Biochemist: The target is the SWIRM domain of Arabidopsis thaliana lysine-specific histone demethylase 1 homolog 2, and the binder is an antibody Fv, numbered sequentially along each chain.

Target: EKETETEALIALSVGFPIDELLEEEIRAGVVRELGGKEQNDYIVVRNHIVARWRGNVGIWLLKDQIRETVSSDFEHLISAAYDFLLFNGYINFGVSPLFAPY

Starting design: VH: EVQLVQSGAEVKKPGASVKVSCKASGYSFAESFIHWVRQAPGQGLEWIGYILRETSDKTYRRKFQGRVTMTADTSTSTVYMELSSLRSEDTAVYYCARAPFSPGLMVTLDYWGQGTLVTVSS VL: DVQVTQSPSSLSASVGDRVTITCRSSQSVKNRRGKDQLSWYLHKPGKAPQLLIYEASNRASGVPDRFSGSGSGTDFTLTISSLQPEDFATYYCQQGVQLPLTFGQGTKVEIK

Modelled complex:
Amino acid sequence: EKETETEALIALSVGFPIDELLEEEIRAGVVRELGGKEQNDYIVVRNHIVARWRGNVGIWLLKDQIRETVSSDFEHLISAAYDFLLFNGYINFGVSPLFAPY
Amino acid sequence: EVQLVQSGAEVKKPGASVKVSCKASGYSFAESFIHWVRQAPGQGLEWIGYILRETSDKTYRRKFQGRVTMTADTSTSTVYMELSSLRSEDTAVYYCARAPFSPGLMVTLDYWGQGTLVTVSS
Amino acid sequence: DVQVTQSPSSLSASVGDRVTITCRSSQSVKNRRGKDQLSWYLHKPGKAPQLLIYEASNRASGVPDRFSGSGSGTDFTLTISSLQPEDFATYYCQQGVQLPLTFGQGTKVEIK
């Protein structure tokens, strides 16, 4: 819970609003319905991924690593957030997958 | 030269599974994504999903979730796509295609395999 | 999902003709770096598809100068300045701004 708040502040520092989606995330359809539990859970996962990347830039962050720290019940949210962040250049930019931890 | 060589055509009955292979050469296998795309007779191209390496780093198009499994073997530079619970509408040519890892190019399919015809008939 | 629509669905042309194919997406294909995630492919039956254009206007390696791409945001054009015999094929545009990757329905270019 404190870690979730810390991660939200880290995500804010790189341009992700507190408790809100970016317009780009809305257009990408990262959640099926805006507002409510799914959106809130997505934002927690998205902030976690951003915080993990910021904590270890220069190492390719694998989606598999996120699965180690987030419940498998949120698999669809992990995929939605990770793919959005990766393909829009918010994570792993400037790093080759050869520099992944495994 | 980059090459993606796929396994041969398959004929399957409804309800069966098919596993198509895609062997890559001419580039660093670990630095690229492999996407799978299919084309049913008389139809356009349909994206199935992507995989990166032997990891669980992969995403499937929603309609295939639960029926498709992608795996990779880095030691042989080979990717596999398995589609289960086959139906007649799964009859298609299945392609593997490479995308470089660079930002903005991870969704550009620069080299494609020759295609694998999978026919599903009673 | 981002929908991508091509026009025309087919056309007939002669060797030497200038051919123009359009592609319209249901929303902007620009990523946060301002690059249009729009690719064009050539596909002949029995052959692997071939990348022609990436990021709307960049020719892929080995693609002849007669192929050019233009457009931005939602509206894109592939132009073949002087059609050659090997250019009779089906052409597809593809958006890559978000998953799933989606393709236009294709434009078949046939000999007149």
């Amino acid at each position: 819970e404190k870690e979730t708040e810390t991660e939200a502040l880290i995500a804010l520092s790189v341009g992700f609003p507190i408790d809100e989606l970016l317009e780009e995330e809305i257009r990408a359809g990262v959640v099926r319905e805006l507002g409510g539990k799914e959106q809130n859970d997505y934002i927690v996962v998205r902030n976690h991924i951003v915080a993990r990347w910021r904590g270890n830039v220069g190492i390719w962050l694998l989606k598999d690593q996120i699965r180690e720290t987030v419940s498998s019940d949120f698999e669809h949210l992990i995929s939605a957030a990770y793919d959005f962040l990766l393909f829009n250049g918010y994570i792993n930019f400037g790093v080759s997958p050869l520099f992944a931890p495994y | 030269e980059v090459q993606l060589v796929q396994s041969g055509a398959e004929v399957k009955k409804p309800g069966a599974s098919v596993k198509v292979s895609c062997k890559a050469s001419g580039y660093s296998f670990a630095e690229s994504f492999i996407h799978w795309v299919r084309q049913a007779p008389g139809q356009g191209l349909e994206w199935i999903g992507y995989i990166l390496r032997e990891t669980s780093d992969k995403t499937y198009r929603r309609k295939f979730q639960g029926r498709v499994t992608m795996t990779a073997d880095t030691s042989t530079s080979t990717v596999y796509m398995e589609l289960s619970s086959l139906r007649s509408e799964d009859t298609a040519v299945y392609y593997c295609a490479r995308a470089p890892f660079s930002p903005g190019l991870m969704v550009t399919l620069d080299y494609w395999g020759q295609g694998t015809l999978v026919t599903v008939s009673s | 999902d981002v929908q991508v629509t091509q026009s025309p669905s087919s056309l007939s042309a002669s060797v030497g003709d200038r051919v123009t194919i359009t592609c319209r997406s249901s929303q902007s294909v620009k990523n946060r770096r301002g690059k249009d995630q729009l690719s064009w492919y050539l596909h002949k039956p029995g052959k692997a598809p071939q990348l022609l254009i990436y990021e709307a206007s960049n020719r892929a390696s080995g693609v002849p100068d007669r192929f050019s791409g233009s457009g931005s945001g939602t509206d894109f054009t592939l132009t073949i300045s002087s059609l050659q015999p090997e250019d009779f094929a089906t052409y597809y545009c593809q958006q890559g701004v978000q998953l799933p990757l989606t393709f236009g329905q294709g434009t078949k270019v046939e000999i007149k």

Where is the site?

Structural biologist: It spans the target's helical residues K63, D83, L86, F87 and N88, loop residues including W60 and P97, and a helical patch around R27 and A28. All structures and outcomes here are computed predictions, plausible but unverified by measurement.

Biochemist: Heavy-chain D57 hydrogen-bonds to the backbone of target K63 and D64, and light-chain R32 to that of N88 and G89. Should I prioritize D57->Y with R32->Y?

Structural biologist: No, predicted binding falls sharply. There is no reliable pose to show new contacts, but tyrosine may be unable to reproduce the backbone bonds at one or both positions.

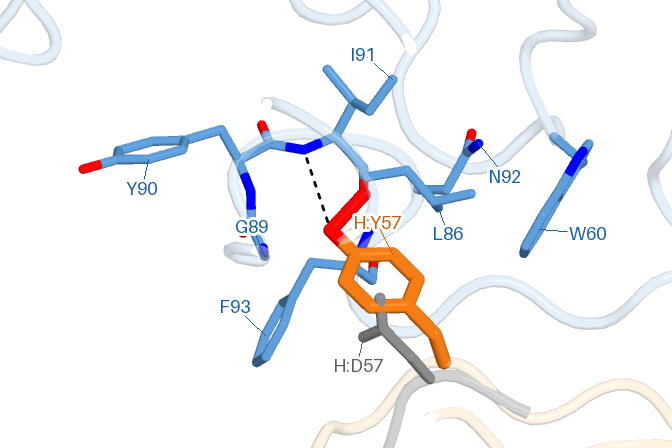
Heavy-chain D57->Y with target W60, L86, Y90 and F93, showing the old side chain in gray, the new in orange and target residues in blue. These views use one predicted model apiece and draw its polar contacts as dashes; the text goes by what most predictions agree on, which may be fewer bonds.

Biochemist: Heavy-chain L52 rests against target W60 and P97, and heavy-chain V107 against F87. With L52->D and V107->L, is binding tightened or loosened?

Structural biologist: Loosened, by the look of the prediction. L107 still meets target F87, but D52 only grazes W60 and P97. A carboxylate probably suits that nonpolar patch poorly.

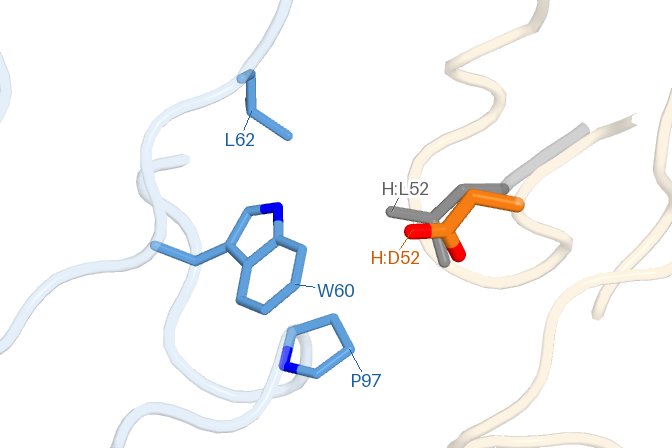
Heavy-chain L52->D with target W60, L62 and P97.

Biochemist: Heavy-chain T59 hydrogen-bonds to target K63 and D83, while heavy-chain P103 contacts F93. How does binding shift, if at all, with T59->K and P103->W?

Structural biologist: It shifts steeply downward in the model, leaving the pose uncertain. Lysine might repel target K63, or tryptophan might be too bulky.

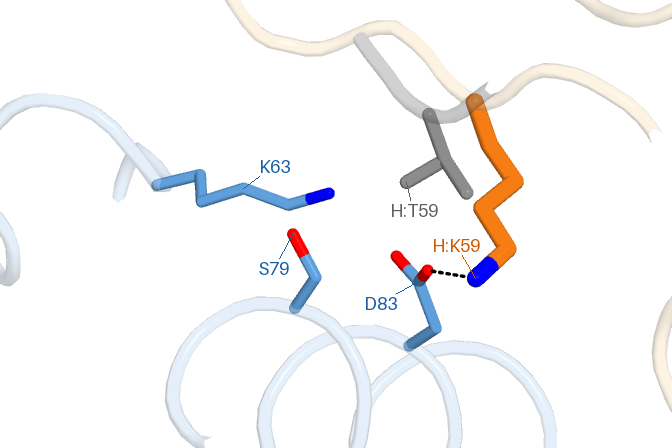
Heavy-chain T59->K with target K63, S79 and D83.

Biochemist: Heavy-chain M106 lies against target L86 and F87. Is M106->F with heavy-chain T59->R better, worse or the same as the working design?

Structural biologist: Predicted to be far worse, with no trustworthy placement. Arginine may not fit where threonine's small hydroxyl bridges target K63 and D83, though the rigid phenylalanine could also contribute.

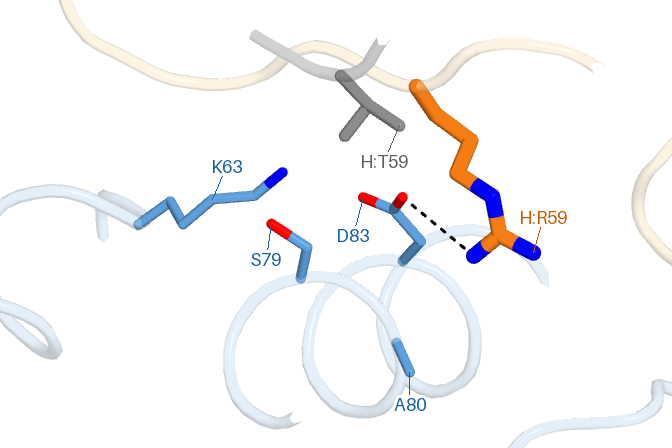
Heavy-chain T59->R with target K63, S79, A80 and D83.

Biochemist: Heavy-chain T55 touches target L62, and light-chain Q98 touches A28. Combine T55->Y and Q98->F with heavy-chain T59->R: does the variant or the working design bind more tightly?

Structural biologist: The working design, by a wide computed margin. The variant cannot be placed with confidence. A long, positive residue at heavy-chain 59 is a recurring suspect, although always accompanied by other substitutions.

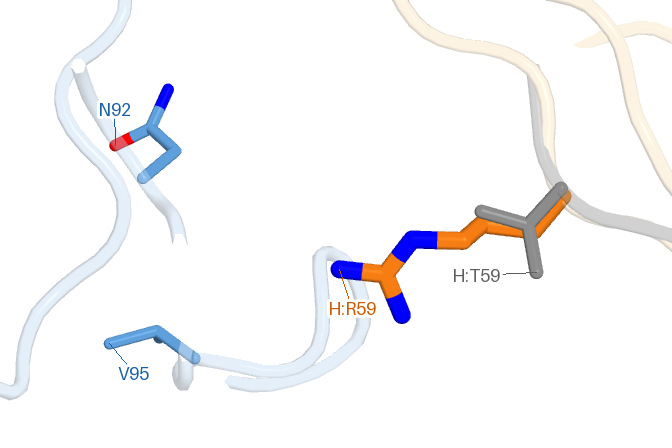
Heavy-chain T59->R, with the old binder overlaid on the new pose, alongside target N92 and V95.

Biochemist: Returning to the contacts with target W60, P97 and A28, should I prioritize heavy-chain L52->N with light-chain Q98->A?

Structural biologist: No, expected binding falls. Alanine keeps the contact with target A28, but asparagine only brushes W60, and heavy-chain E31 loses its hydrogen bond to target S96. Losing leucine's packing is a plausible cause.

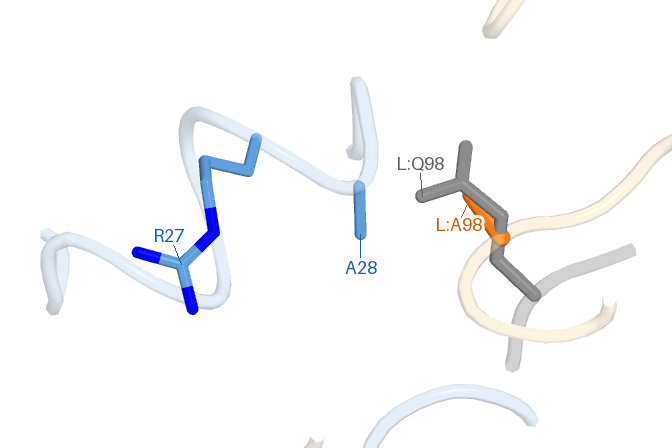
Light-chain Q98->A with target R27 and A28.

Biochemist: Light-chain R33 has no stable contact, and light-chain V97 just grazes target N88. Do R33->F and V97->F tighten or loosen binding?

Structural biologist: They tighten it greatly in the prediction, and this becomes the working design. F33 settles against target N88, and F97 against E24, R27 and A28. Heavy-chain G104 also gains a backbone hydrogen bond with target F87. The rings probably cover underused surface, but neither can take sole credit.

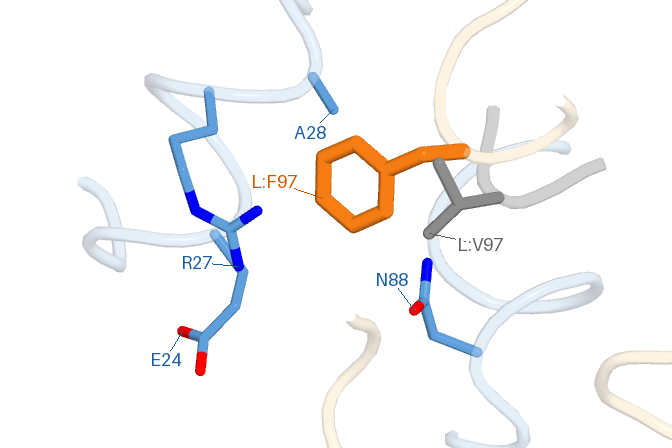
Light-chain V97->F with target E24, R27, A28 and N88.

Biochemist: Heavy-chain P103 now touches target G89 and F93, and the backbone of light-chain S28 bonds to R27. How does binding shift with P103->I and S28->W?

Structural biologist: It shows no real computed shift, so neither is kept. Those contacts persist and tryptophan adds packing against target R27, but heavy-chain R53 and S56 lose hydrogen bonds, perhaps offsetting it.

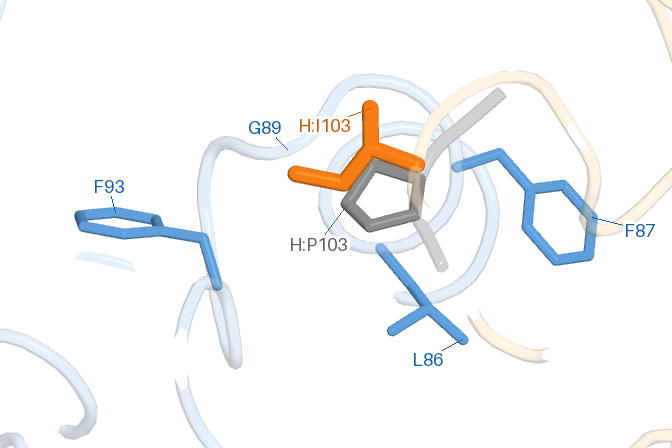
Heavy-chain P103->I with target L86, F87, G89 and F93.

Biochemist: Heavy-chain E54 lacks a steady partner, while light-chain Q98 now hydrogen-bonds to the backbone of target R27 and A28. Is E54->Y with Q98->A better, worse or the same?

Structural biologist: Better, as modelled, and both carry forward. Y54 reaches target L98, while light-chain A98 still touches A28 without glutamine's bonds. New aromatic packing on a nonpolar loop may explain the gain, though it isn't isolated.

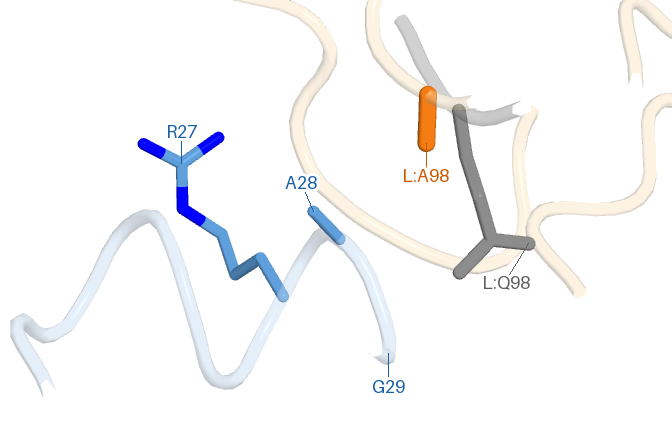
Light-chain Q98->A with target R27, A28 and G29.

Biochemist: Heavy-chain L52 and V107 contact target W60 and F87 respectively, and light-chain K30 bonds through its backbone to R27. Which binds more tightly, the working design or a variant with L52->N, V107->L and K30->L?

Structural biologist: Neither; the predictions look equivalent, so the working design stays. Both new leucines preserve the old contacts, while N52 skims target W60 and P97. Either asparagine costs little here or its companions compensate.

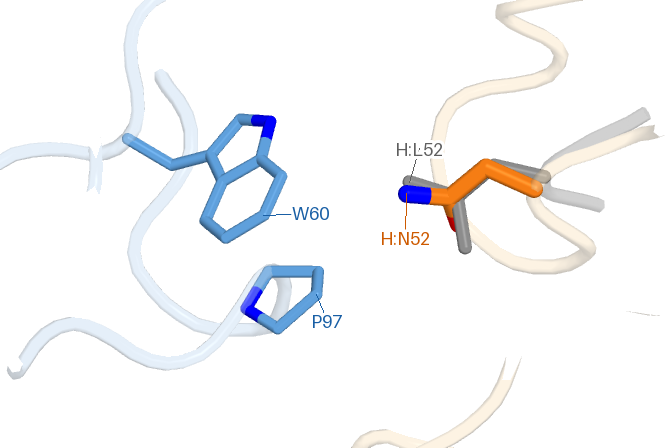
Heavy-chain L52->N with target W60 and P97.

Biochemist: Heavy-chain R53 now has no lasting contact. Should I prioritize R53->A alongside the same heavy-chain V107->L and light-chain K30->L?

Structural biologist: Yes, though predicted binding rises only slightly. All three enter the working design. A53 makes no steady contact, the leucines retain their partners, and light-chain R32 gains a hydrogen bond to target Y90. That bond also appears in the previous variant, so the contacts don't clearly explain the gain.

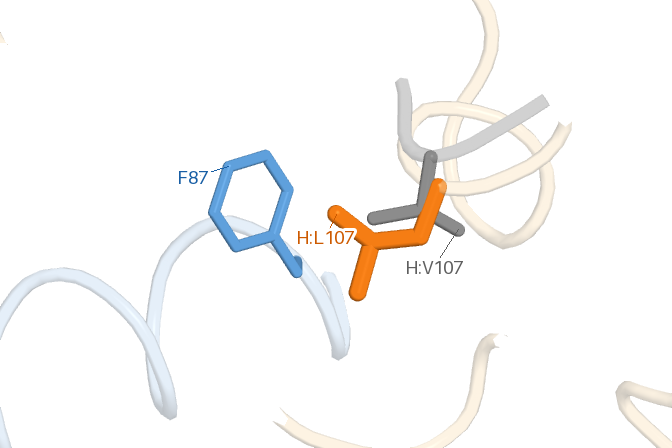
Heavy-chain V107->L with target F87.

Biochemist: Heavy-chain P100 and S102 make no consistent contact, and heavy-chain L107 leans on target F87. With P100->V, S102->E and L107->K, is binding tightened or loosened?

Structural biologist: Seemingly neither, in the model, and none is retained. V100 and E102 still lack partners, while K107 meets target F87, presumably through its hydrocarbon stem.

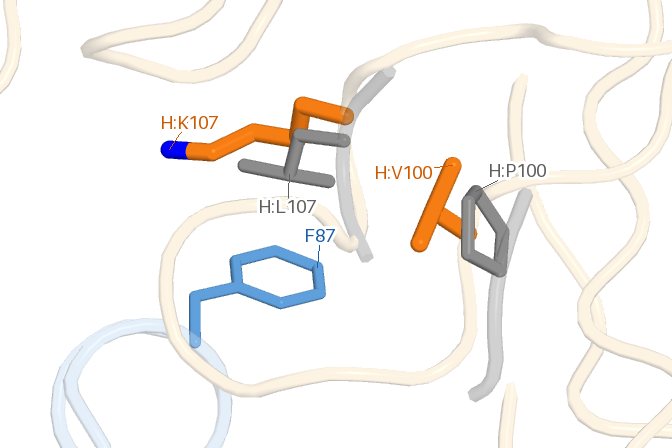
Heavy-chain L107->K and P100->V with target F87.

Biochemist: Light-chain F97 covers target E24, R27 and A28. How does binding shift with F97->V, plus heavy-chain L107->N beside target F87?

Structural biologist: It isn't predicted to shift appreciably, so the working design stands. N107 still touches target F87, and V97 keeps only R27. The ring at light-chain 97 thus looks dispensable here, where light-chain F33 remains.

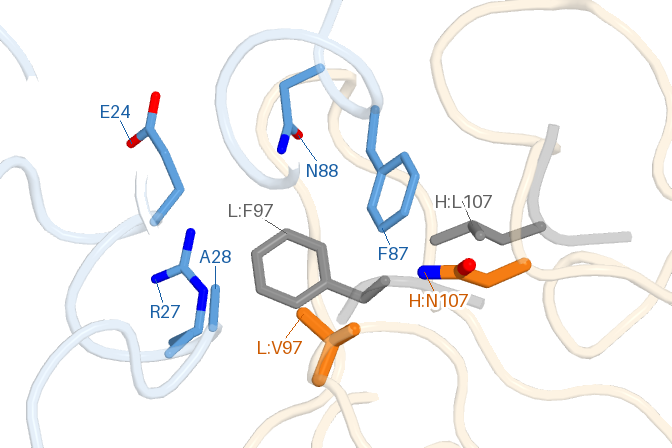
Light-chain F97->V and heavy-chain L107->N with target E24, R27, A28, F87 and N88.

Biochemist: Heavy-chain F101 sits against target W60, S96 and P97, and light-chain V29 brushes R27. Is F101->L with V29->L better, worse or the same?

Structural biologist: About the same by prediction, and neither is adopted. L101 keeps target W60 and P97, and L29 still hardly reaches R27. Leucine apparently supplies enough nonpolar surface at heavy-chain 101.

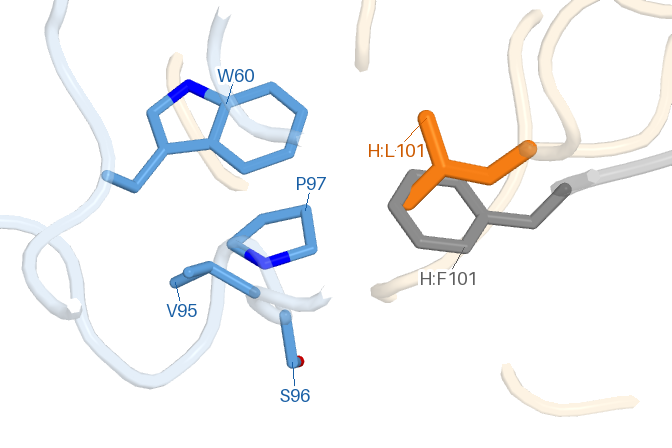
Heavy-chain F101->L with target W60, V95, S96 and P97.

Biochemist: Which design ranks best overall?

Structural biologist: The one carrying heavy-chain R53->A, E54->Y and V107->L with light-chain K30->L, R33->F, V97->F and Q98->A. It is predicted to bind far better than the start, with a confidently modelled interface.

Its sequence: VH: EVQLVQSGAEVKKPGASVKVSCKASGYSFAESFIHWVRQAPGQGLEWIGYILAYTSDKTYRRKFQGRVTMTADTSTSTVYMELSSLRSEDTAVYYCARAPFSPGLMLTLDYWGQGTLVTVSS VL: DVQVTQSPSSLSASVGDRVTITCRSSQSVLNRFGKDQLSWYLHKPGKAPQLLIYEASNRASGVPDRFSGSGSGTDFTLTISSLQPEDFATYYCQQGFALPLTFGQGTKVEIK

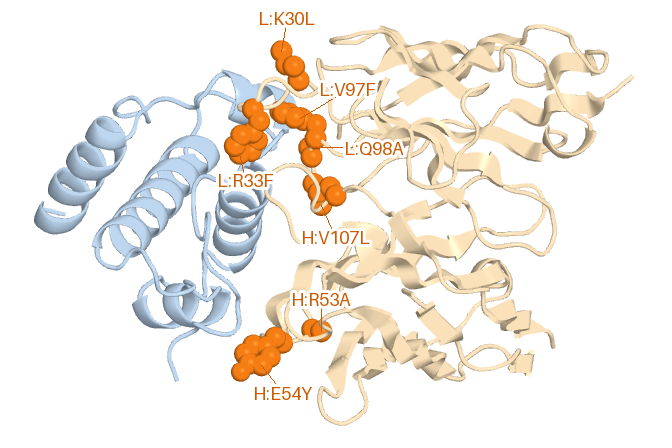
The whole final complex, with the target pale blue, the binder pale orange and side chains that differ from the start as orange spheres.

Biochemist: So what does this target want from a binder?

Structural biologist: The predictions favor nonpolar packing beside precise hydrogen bonds. Heavy-chain F33, Y50, M106 and L107 and light-chain L99 surround target F87, though position 107 also tolerates polar side chains. Target W60 and P97 suit hydrophobic residues at heavy-chain 52 and 101.

Compact polar residues, heavy-chain D57 and T59, hold target K63, with T59 also reaching D83, while light-chain R32 bonds to target N88 and Y90. At the edges, the favored combinations add aromatics: light-chain F33 on target N88, light-chain F97 near target R27, where valine may suffice, and heavy-chain Y54 on target L98.

The predictions argue against lysine or arginine at heavy-chain 59, replacing heavy-chain D57 and light-chain R32 together with tyrosines and, less firmly, small polar residues at heavy-chain 52. Each warning rests on combined substitutions, so blame on any single position remains an inference.